# Shaping a nanobody against ferredoxin-thioredoxin reductase

The target is the catalytic chain of ferredoxin-thioredoxin reductase from green plants.

Target sequence: MRKFSEQYARKSGTYFCVDKGVTSVVIKGLADHKDSLGAPLCPCRHYDDKSAEAGQGFWNCPCVPMRERKECHCMLFLTPENDFAGRDQTITLDEIRETTANM

Starting nanobody, numbered sequentially along the chain: EVQLVESGGGLVQPGGSLRLSCAASGFFFFLFDMSWVRQAPGKGLEWVATIKRVRGITDYVDSVKGRFTISRDNAKKSLYLQMNSLRAEDTAVYYCASIDEYSGRQFSRGQGTLVTVSS

Folding the sequences together gives this model.
Amino acid sequence: MRKFSEQYARKSGTYFCVDKGVTSVVIKGLADHKDSLGAPLCPCRHYDDKSAEAGQGFWNCPCVPMRERKECHCMLFLTPENDFAGRDQTITLDEIRETTANM
Amino acid sequence: EVQLVESGGGLVQPGGSLRLSCAASGFFFFLFDMSWVRQAPGKGLEWVATIKRVRGITDYVDSVKGRFTISRDNAKKSLYLQMNSLRAEDTAVYYCASIDEYSGRQFSRGQGTLVTVSS
């Protein structure tokens, strides 16, 4: 999910959060959902039925709100106008591992 | 399965202190704003405090400002409420909740922890 997130940030003209802890946990959550559900279901929502939502695809990253309105409630893909948008469109494996080791 | 387990309640005299804890599991705790809500006997739910997932921004209902402190430990997946200068009106069952920002819905399904402030 790391490479996908970097590529999509560049394509969509969006940036990662100023707090790369947020970015790291979202990427890990997407990867965990891809492994367990077969799809990168958004980790920032509560679902009544995760398998059903993963099958339907509305909340699979990049979710419909992100594709249509650049609206990412995980703060993974932030427009430059967003107060929480950083300046980076890259994140290393070491950054992810360091911030998610205890998660 | 999302679980929120509150603890730390008890009987305390006015002016006393308690620290409530909430252990979270079954969701990515770091990615959710968290709150405490309470229900006094015979009354509805009252929002007490919220702590944001980014930068730890906090907000409180006016009646507890300066007395209560909300905090979180993302590594332990735990939410806390430090309650000082307790008053009889703080008597309630306290629940922790996670907030789905897209829907605005609170998820609060623990049993809560009872705080009784009495002489």
């Amino acid at each position: 999910m790391r490479k996908f997130s970097e590529q999509y940030a560049r394509k969509s003209g969006t940036y990662f959060c100023v707090d790369k802890g947020v970015t790291s946990v979202v990427i890990k959550g997407l990867a965990d959902h891809k492994d367990s559900l077969g799809a990168p279901l958004c980790p920032c929502r509560h679902y009544d039925d995760k398998s059903a939502e993963a099958g339907q695809g509305f909340w699979n990253c990049p979710c419909v709100p992100m594709r249509e309105r650049k609206e990412c409630h995980c703060m993974l893909f932030l427009t430059p106008e967003n107060d929480f948008a950083g300046r980076d469109q890259t994140i290393t494996l070491d950054e992810i591992r360091e911030t998610t080791a205890n998660m | 399965e999302v679980q929120l387990v509150e603890s730390g309640g008890g009987l305390v005299q006015p002016g006393g202190s308690l620290r409530l804890s909430c252990a979270a599991s079954g969701f990515f705790f770091f990615l959710f704003d968290m709150s405490w809500v309470r229900q006094a006997p015979g009354k509805g739910l009252e929002w007490v405090a919220t702590i944001k997932r980014v930068r730890g921004i906090t907000d409180y209902v006016d009646s507890v400002k300066g007395r209560f402190t909300i905090s979180r430990d993302n590594a332990k997946k735990s939410l806390y409420l430090q309650m000082n200068s307790l008053r009889a009106e703080d008597t309630a069952v306290y629940y922790c909740a996670s907030i789905d920002e897209y829907s605005g819905r609170q998820f609060s399904r623990g049993q809560g922890t009872l705080v009784t402030v009495s002489s």

All structures and binding outcomes here are computed rather than measured.

## Around the CDR1 and CDR2 contacts

The binder's F28, in CDR1, rests against target G29, H33 and P43. What does adding a hydroxyl, F28→Y, do? Computed binding goes up, and this variant becomes the running best. The ring leaves H33 but keeps G29 and P43, and a new hydrogen bond to target D32 probably supplies the gain.

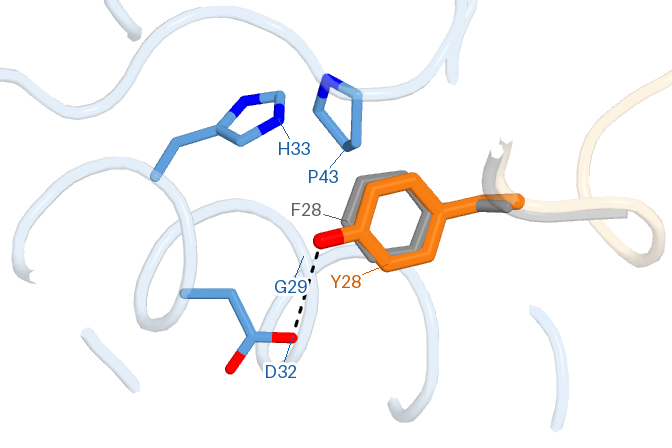
F28→Y beside target G29, D32, H33 and P43, with the old side chain gray, the new one orange and target residues blue. These views use one predicted model apiece and draw its polar contacts as dashes; the description keeps to bonds found in a majority of the models.

Binder R55, in CDR2, only grazes target V18, while Y102, in CDR3, lies against target R45, W59 and H73. What follows from R55→L together with Y102→P? The modelled interaction gets stronger, and both mutations are carried forward. Proline keeps tyrosine's partners, binder L55 and I57 meet target F84, and binder D100 gains a hydrogen bond to the backbone of target H46. Better nonpolar packing or a stiffer CDR3 could be responsible.

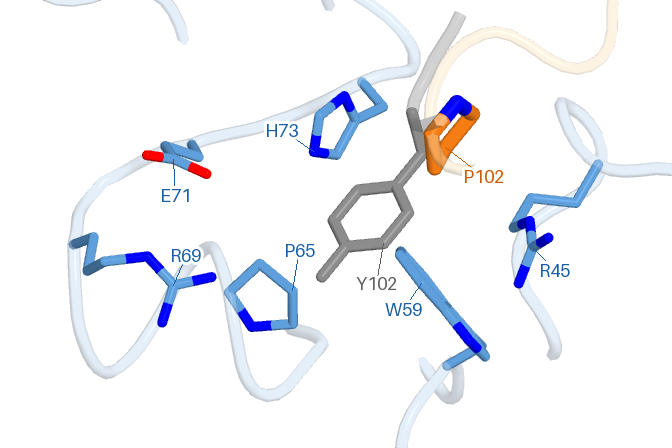
Y102→P among target R45, W59, P65 and H73.

Binder F30 touches target G21, V22, V25 and M103. How does a charged side chain fare there, with F30→R? The mutation is predicted to stabilize the complex and joins the running best. Arginine stays against V25 and forms a salt bridge with target D19, which seems to outweigh the lost ring contacts.

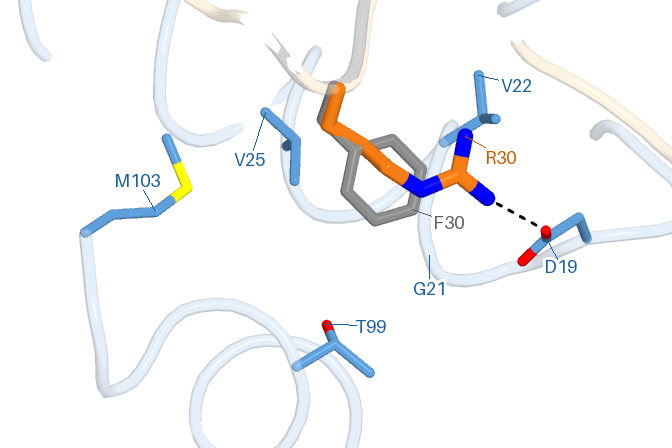
F30→R near target D19, G21, V22 and V25.

## Target H46 and the neighboring nonpolar patch

In CDR3, binder S98 hydrogen-bonds to target H46. What happens with S98→L? Computed binding goes down sharply, so serine stays. Leucine finds no lasting partner, and binder V2, F27 and F32 all lose H46. A small hydroxyl side chain apparently holds the histidine where its neighbors can surround it.

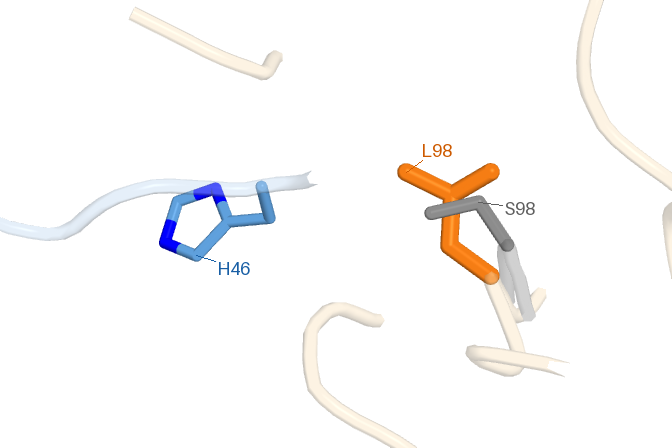
S98→L next to target H46.

Binder L31 sits among target V22, V25, V26, P43 and C44. What does the similarly sized but polar L31→Q bring? The variant is far less likely to bind, by the model, and is set aside. It cannot be placed reliably on the target, so its contacts are unknown. Burying an amide in such a nonpolar patch is plausibly costly.

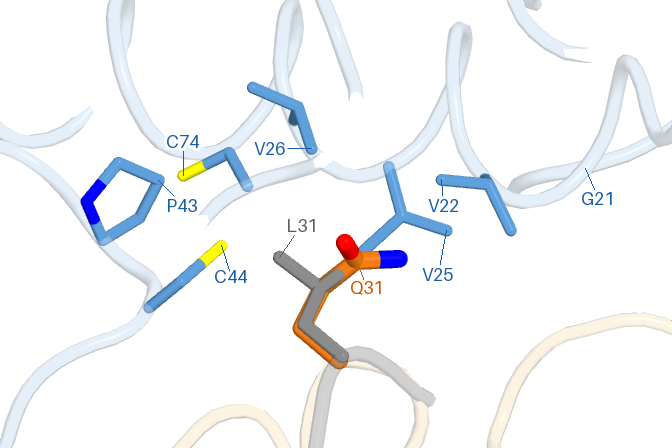
L31→Q with target V22, V25, V26, P43 and C44.

Binder F32 lies along target C44, R45 and H46. What comes of enlarging its ring with F32→W? The modelled interaction gets weaker, and phenylalanine is retained. Tryptophan keeps C44 and R45, but both it and binder F27 lose H46, suggesting that the extra bulk disturbs the fit around the histidine.

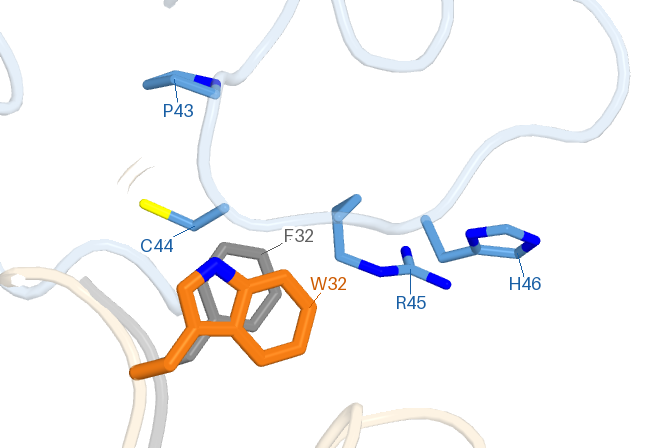
F32→W alongside target C44, R45 and H46.

## Around target H73

Binder R53 hydrogen-bonds to the backbone of target H73 and leans on target M75. What does R53→K change? Computed binding holds about level, and the running best keeps arginine. Lysine gives up M75 but makes the same backbone bond, so either long, positive donor appears to serve.

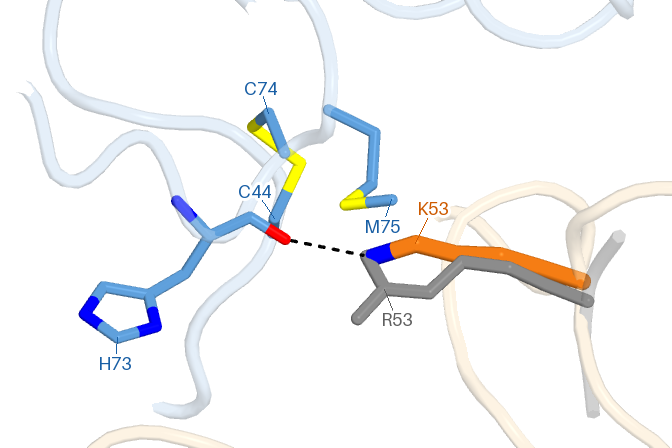
R53→K near target H73, C74 and M75.

Binder I57 touches target F84, and binder E101 both contacts and hydrogen-bonds to target H73. Where do I57→P and E101→D lead? The pair is predicted to destabilize the complex and is dropped. Proline has no persistent contact, aspartate merely brushes H73, and binder D100 loses its salt bridge to target R45. The shorter acid may shift CDR3, or proline may distort CDR2; this trial cannot separate them.

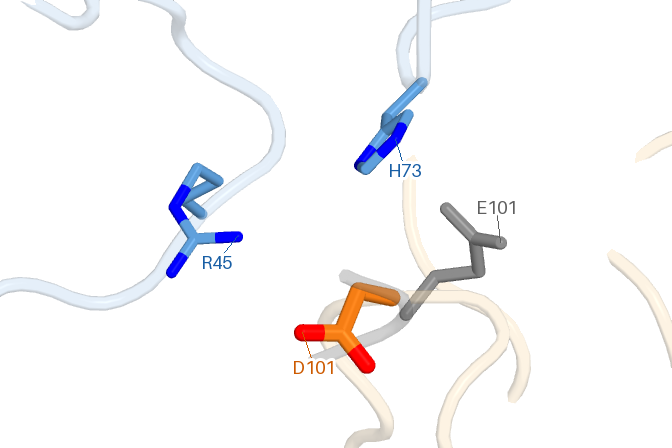
E101→D beside target R45 and H73.

Return to binder R53, with its links to target H73 and M75. What if it becomes aromatic, through R53→F? Computed binding goes down, leaving the running best unchanged. The ring meets target V22, C74 and M75 but cannot donate a hydrogen bond, and binder E101 also loses its bond to H73. Taken with lysine, this suggests that a donor matters more here than added packing.

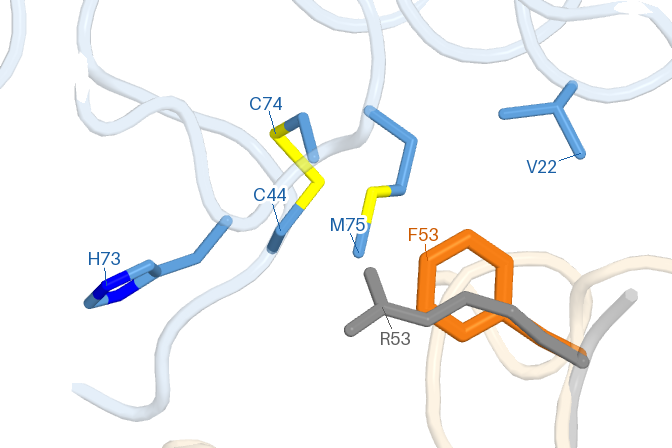
R53→F among target V22, H73, C74 and M75.

## The loop carrying target R45 and H46

Binder F27 rests on target H46, the residue that binder S98 hydrogen-bonds. What do F27→L and S98→N do together? The modelled interaction gets much weaker, and neither is kept. Neither new side chain holds a contact, and binder V2, F32 and D100 lose their links to H46. The resemblance to S98→L points toward position 98, although removing the ring may contribute.

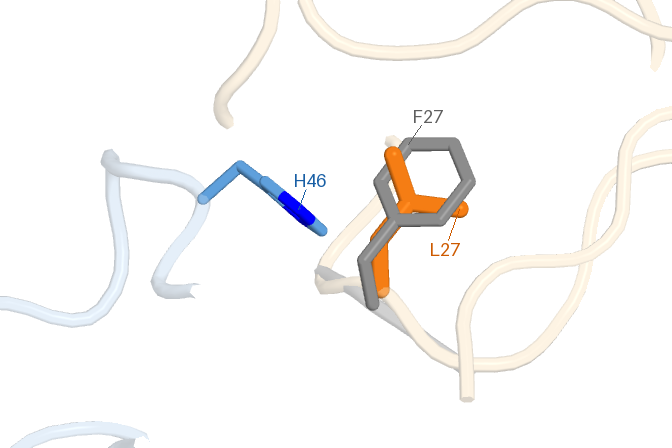
F27→L beside target H46.

Binder D100 forms a salt bridge with target R45 and a hydrogen bond to the backbone of target H46. How does D100→L compare? By the model, this variant is less likely to bind, so aspartate remains. Leucine touches H46 and bonds to it backbone to backbone, but the salt bridge disappears, and binder F27 and F32 lose H46. Nonpolar contact seems a poor exchange for the charge pair.

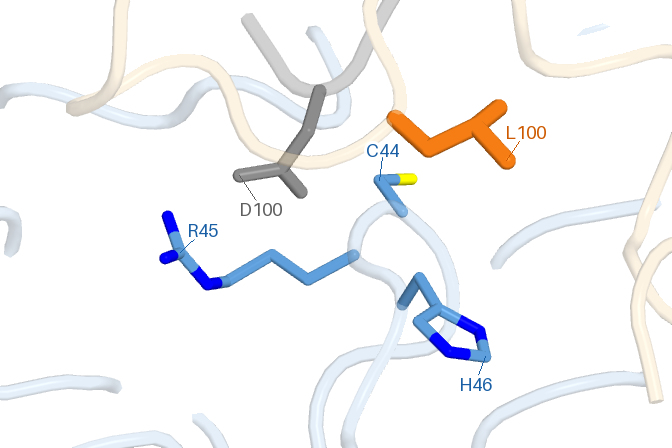
D100→L with target C44, R45 and H46.

## Across the site, from target D19 and F84 to the histidines

Binder R30 pairs with target D19 and touches V25, while binder L55 meets target F84. What is the effect of R30→K with L55→T? Computed binding goes down, and the running best stands. Lysine still pairs with D19 and threonine still reaches F84, but binder R53, V54 and I57 lose target M75, C17 and F84, respectively. Looser CDR2 packing may be the cause, though neither mutation can be singled out.

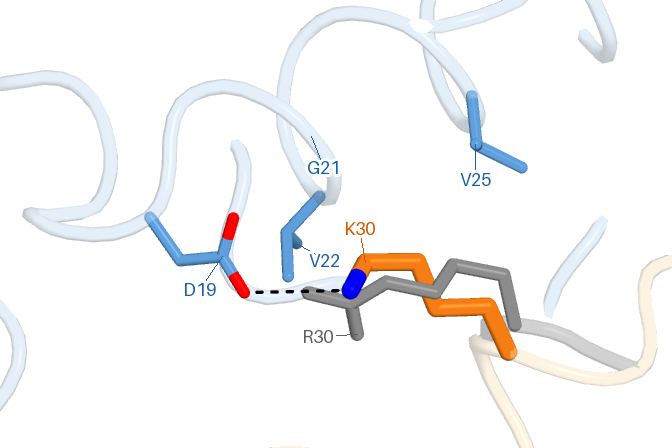
R30→K near target D19, G21, V22 and V25.

Binder V54 nestles against target C17, M75 and F84. What does an extra carbon do, in V54→L? The modelled interaction is essentially unchanged, and valine stays. Leucine keeps those partners and adds target D19 and V22, while binder I57 loses F84, so gains and losses may cancel.

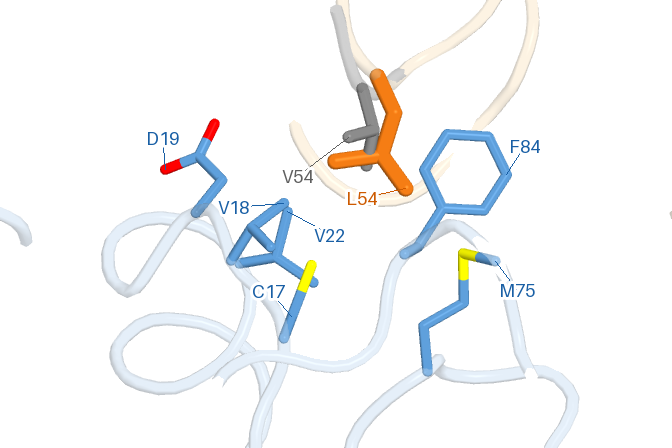
V54→L among target C17, D19, V22, M75 and F84.

Binder E101 hydrogen-bonds to target H73. What happens under E101→H? The variant is about as likely to bind, by the model, and is not adopted. Histidine only skims H73, while binder L55 trades target F84 for a backbone hydrogen bond to target D19. The glutamate's bond therefore looks dispensable, or at least replaceable.

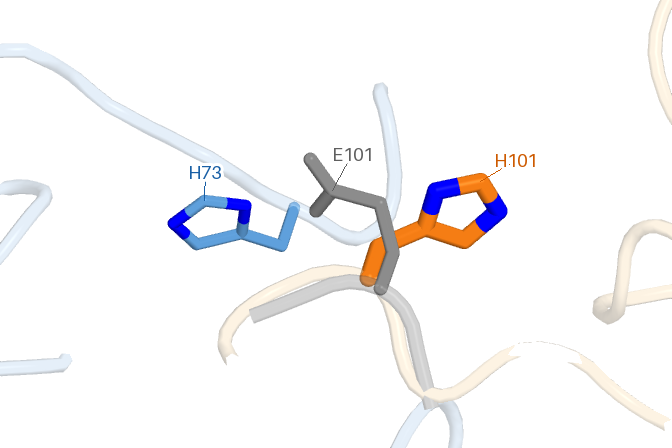
E101→H next to target H73.

Binder F32 lines target C44, R45 and H46, and binder S98 bonds to that same histidine. What results from combining F32→W with S98→K? The pair is predicted to destabilize the complex greatly and is discarded. Tryptophan again keeps only C44 and R45, lysine scarcely reaches H46, and binder V2 and F27 lose it. Since F32→W alone costs less, replacing serine probably adds to the damage.

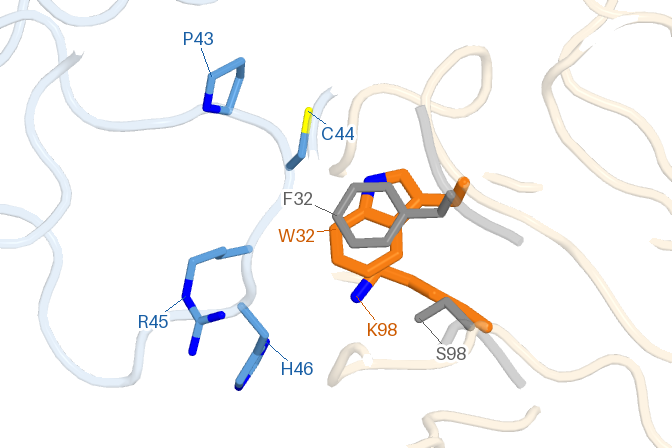
F32→W and S98→K with target P43, C44, R45 and H46.

Consider again binder R30, paired with target D19, and binder L55, against target F84. What do R30→E and L55→G produce? Computed binding falls steeply, and neither is carried forward. Glutamate keeps target V25 but has no salt bridge, and glycine makes no sustained contact. Repulsion from D19, lost packing and a floppier CDR2 are all plausible contributors.

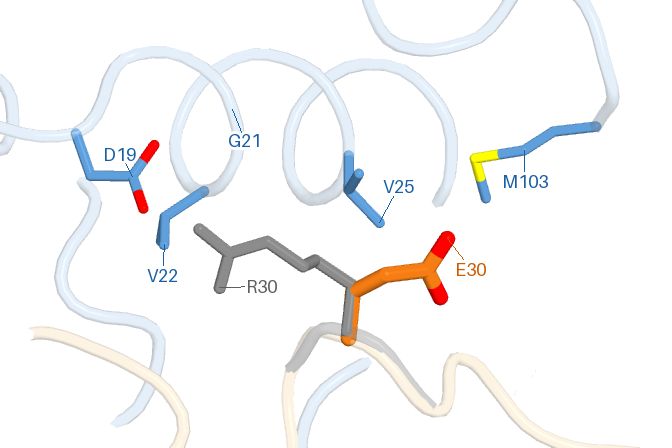
R30→E near target D19, G21, V22 and V25.

## The whole interface

The best design overall carries F28→Y, F30→R, R55→L and Y102→P. By the model, it is far more likely to bind than the starting nanobody, and its interface is predicted with confidence.

Final sequence: EVQLVESGGGLVQPGGSLRLSCAASGFYFRLFDMSWVRQAPGKGLEWVATIKRVLGITDYVDSVKGRFTISRDNAKKSLYLQMNSLRAEDTAVYYCASIDEPSGRQFSRGQGTLVTVSS

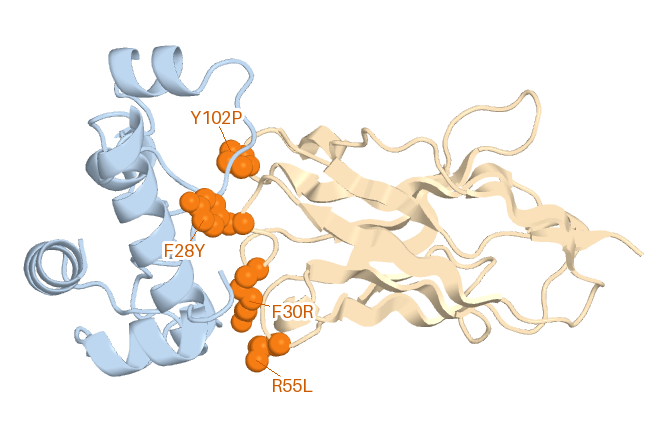
The final complex, with the target pale blue, the binder pale orange and side chains that differ from the start as orange spheres.

What does this target want from a binder? The predictions most strongly favor a nonpolar side chain at binder position 31, where leucine meets the target's helical valines, and a small hydrogen-bonding serine at 98. That serine engages target H46, which binder V2, F27, F32 and F107 surround.

Around this core, they favor matched polar partners: tyrosine at binder 28 for target D32, arginine at 30 for target D19, aspartate at 100 for target R45, and arginine or lysine at 53 for the backbone of target H73. Binder L55 and P102 are favored as a pair, while positions 54 and 101 allow some variation.

The predictions argue against a polar residue at binder 31, larger side chains at 98 or 32, and nonpolar replacements at 53 or 100. An acid at 30 and proline at 57 also look unfavorable, although each appears only alongside another mutation.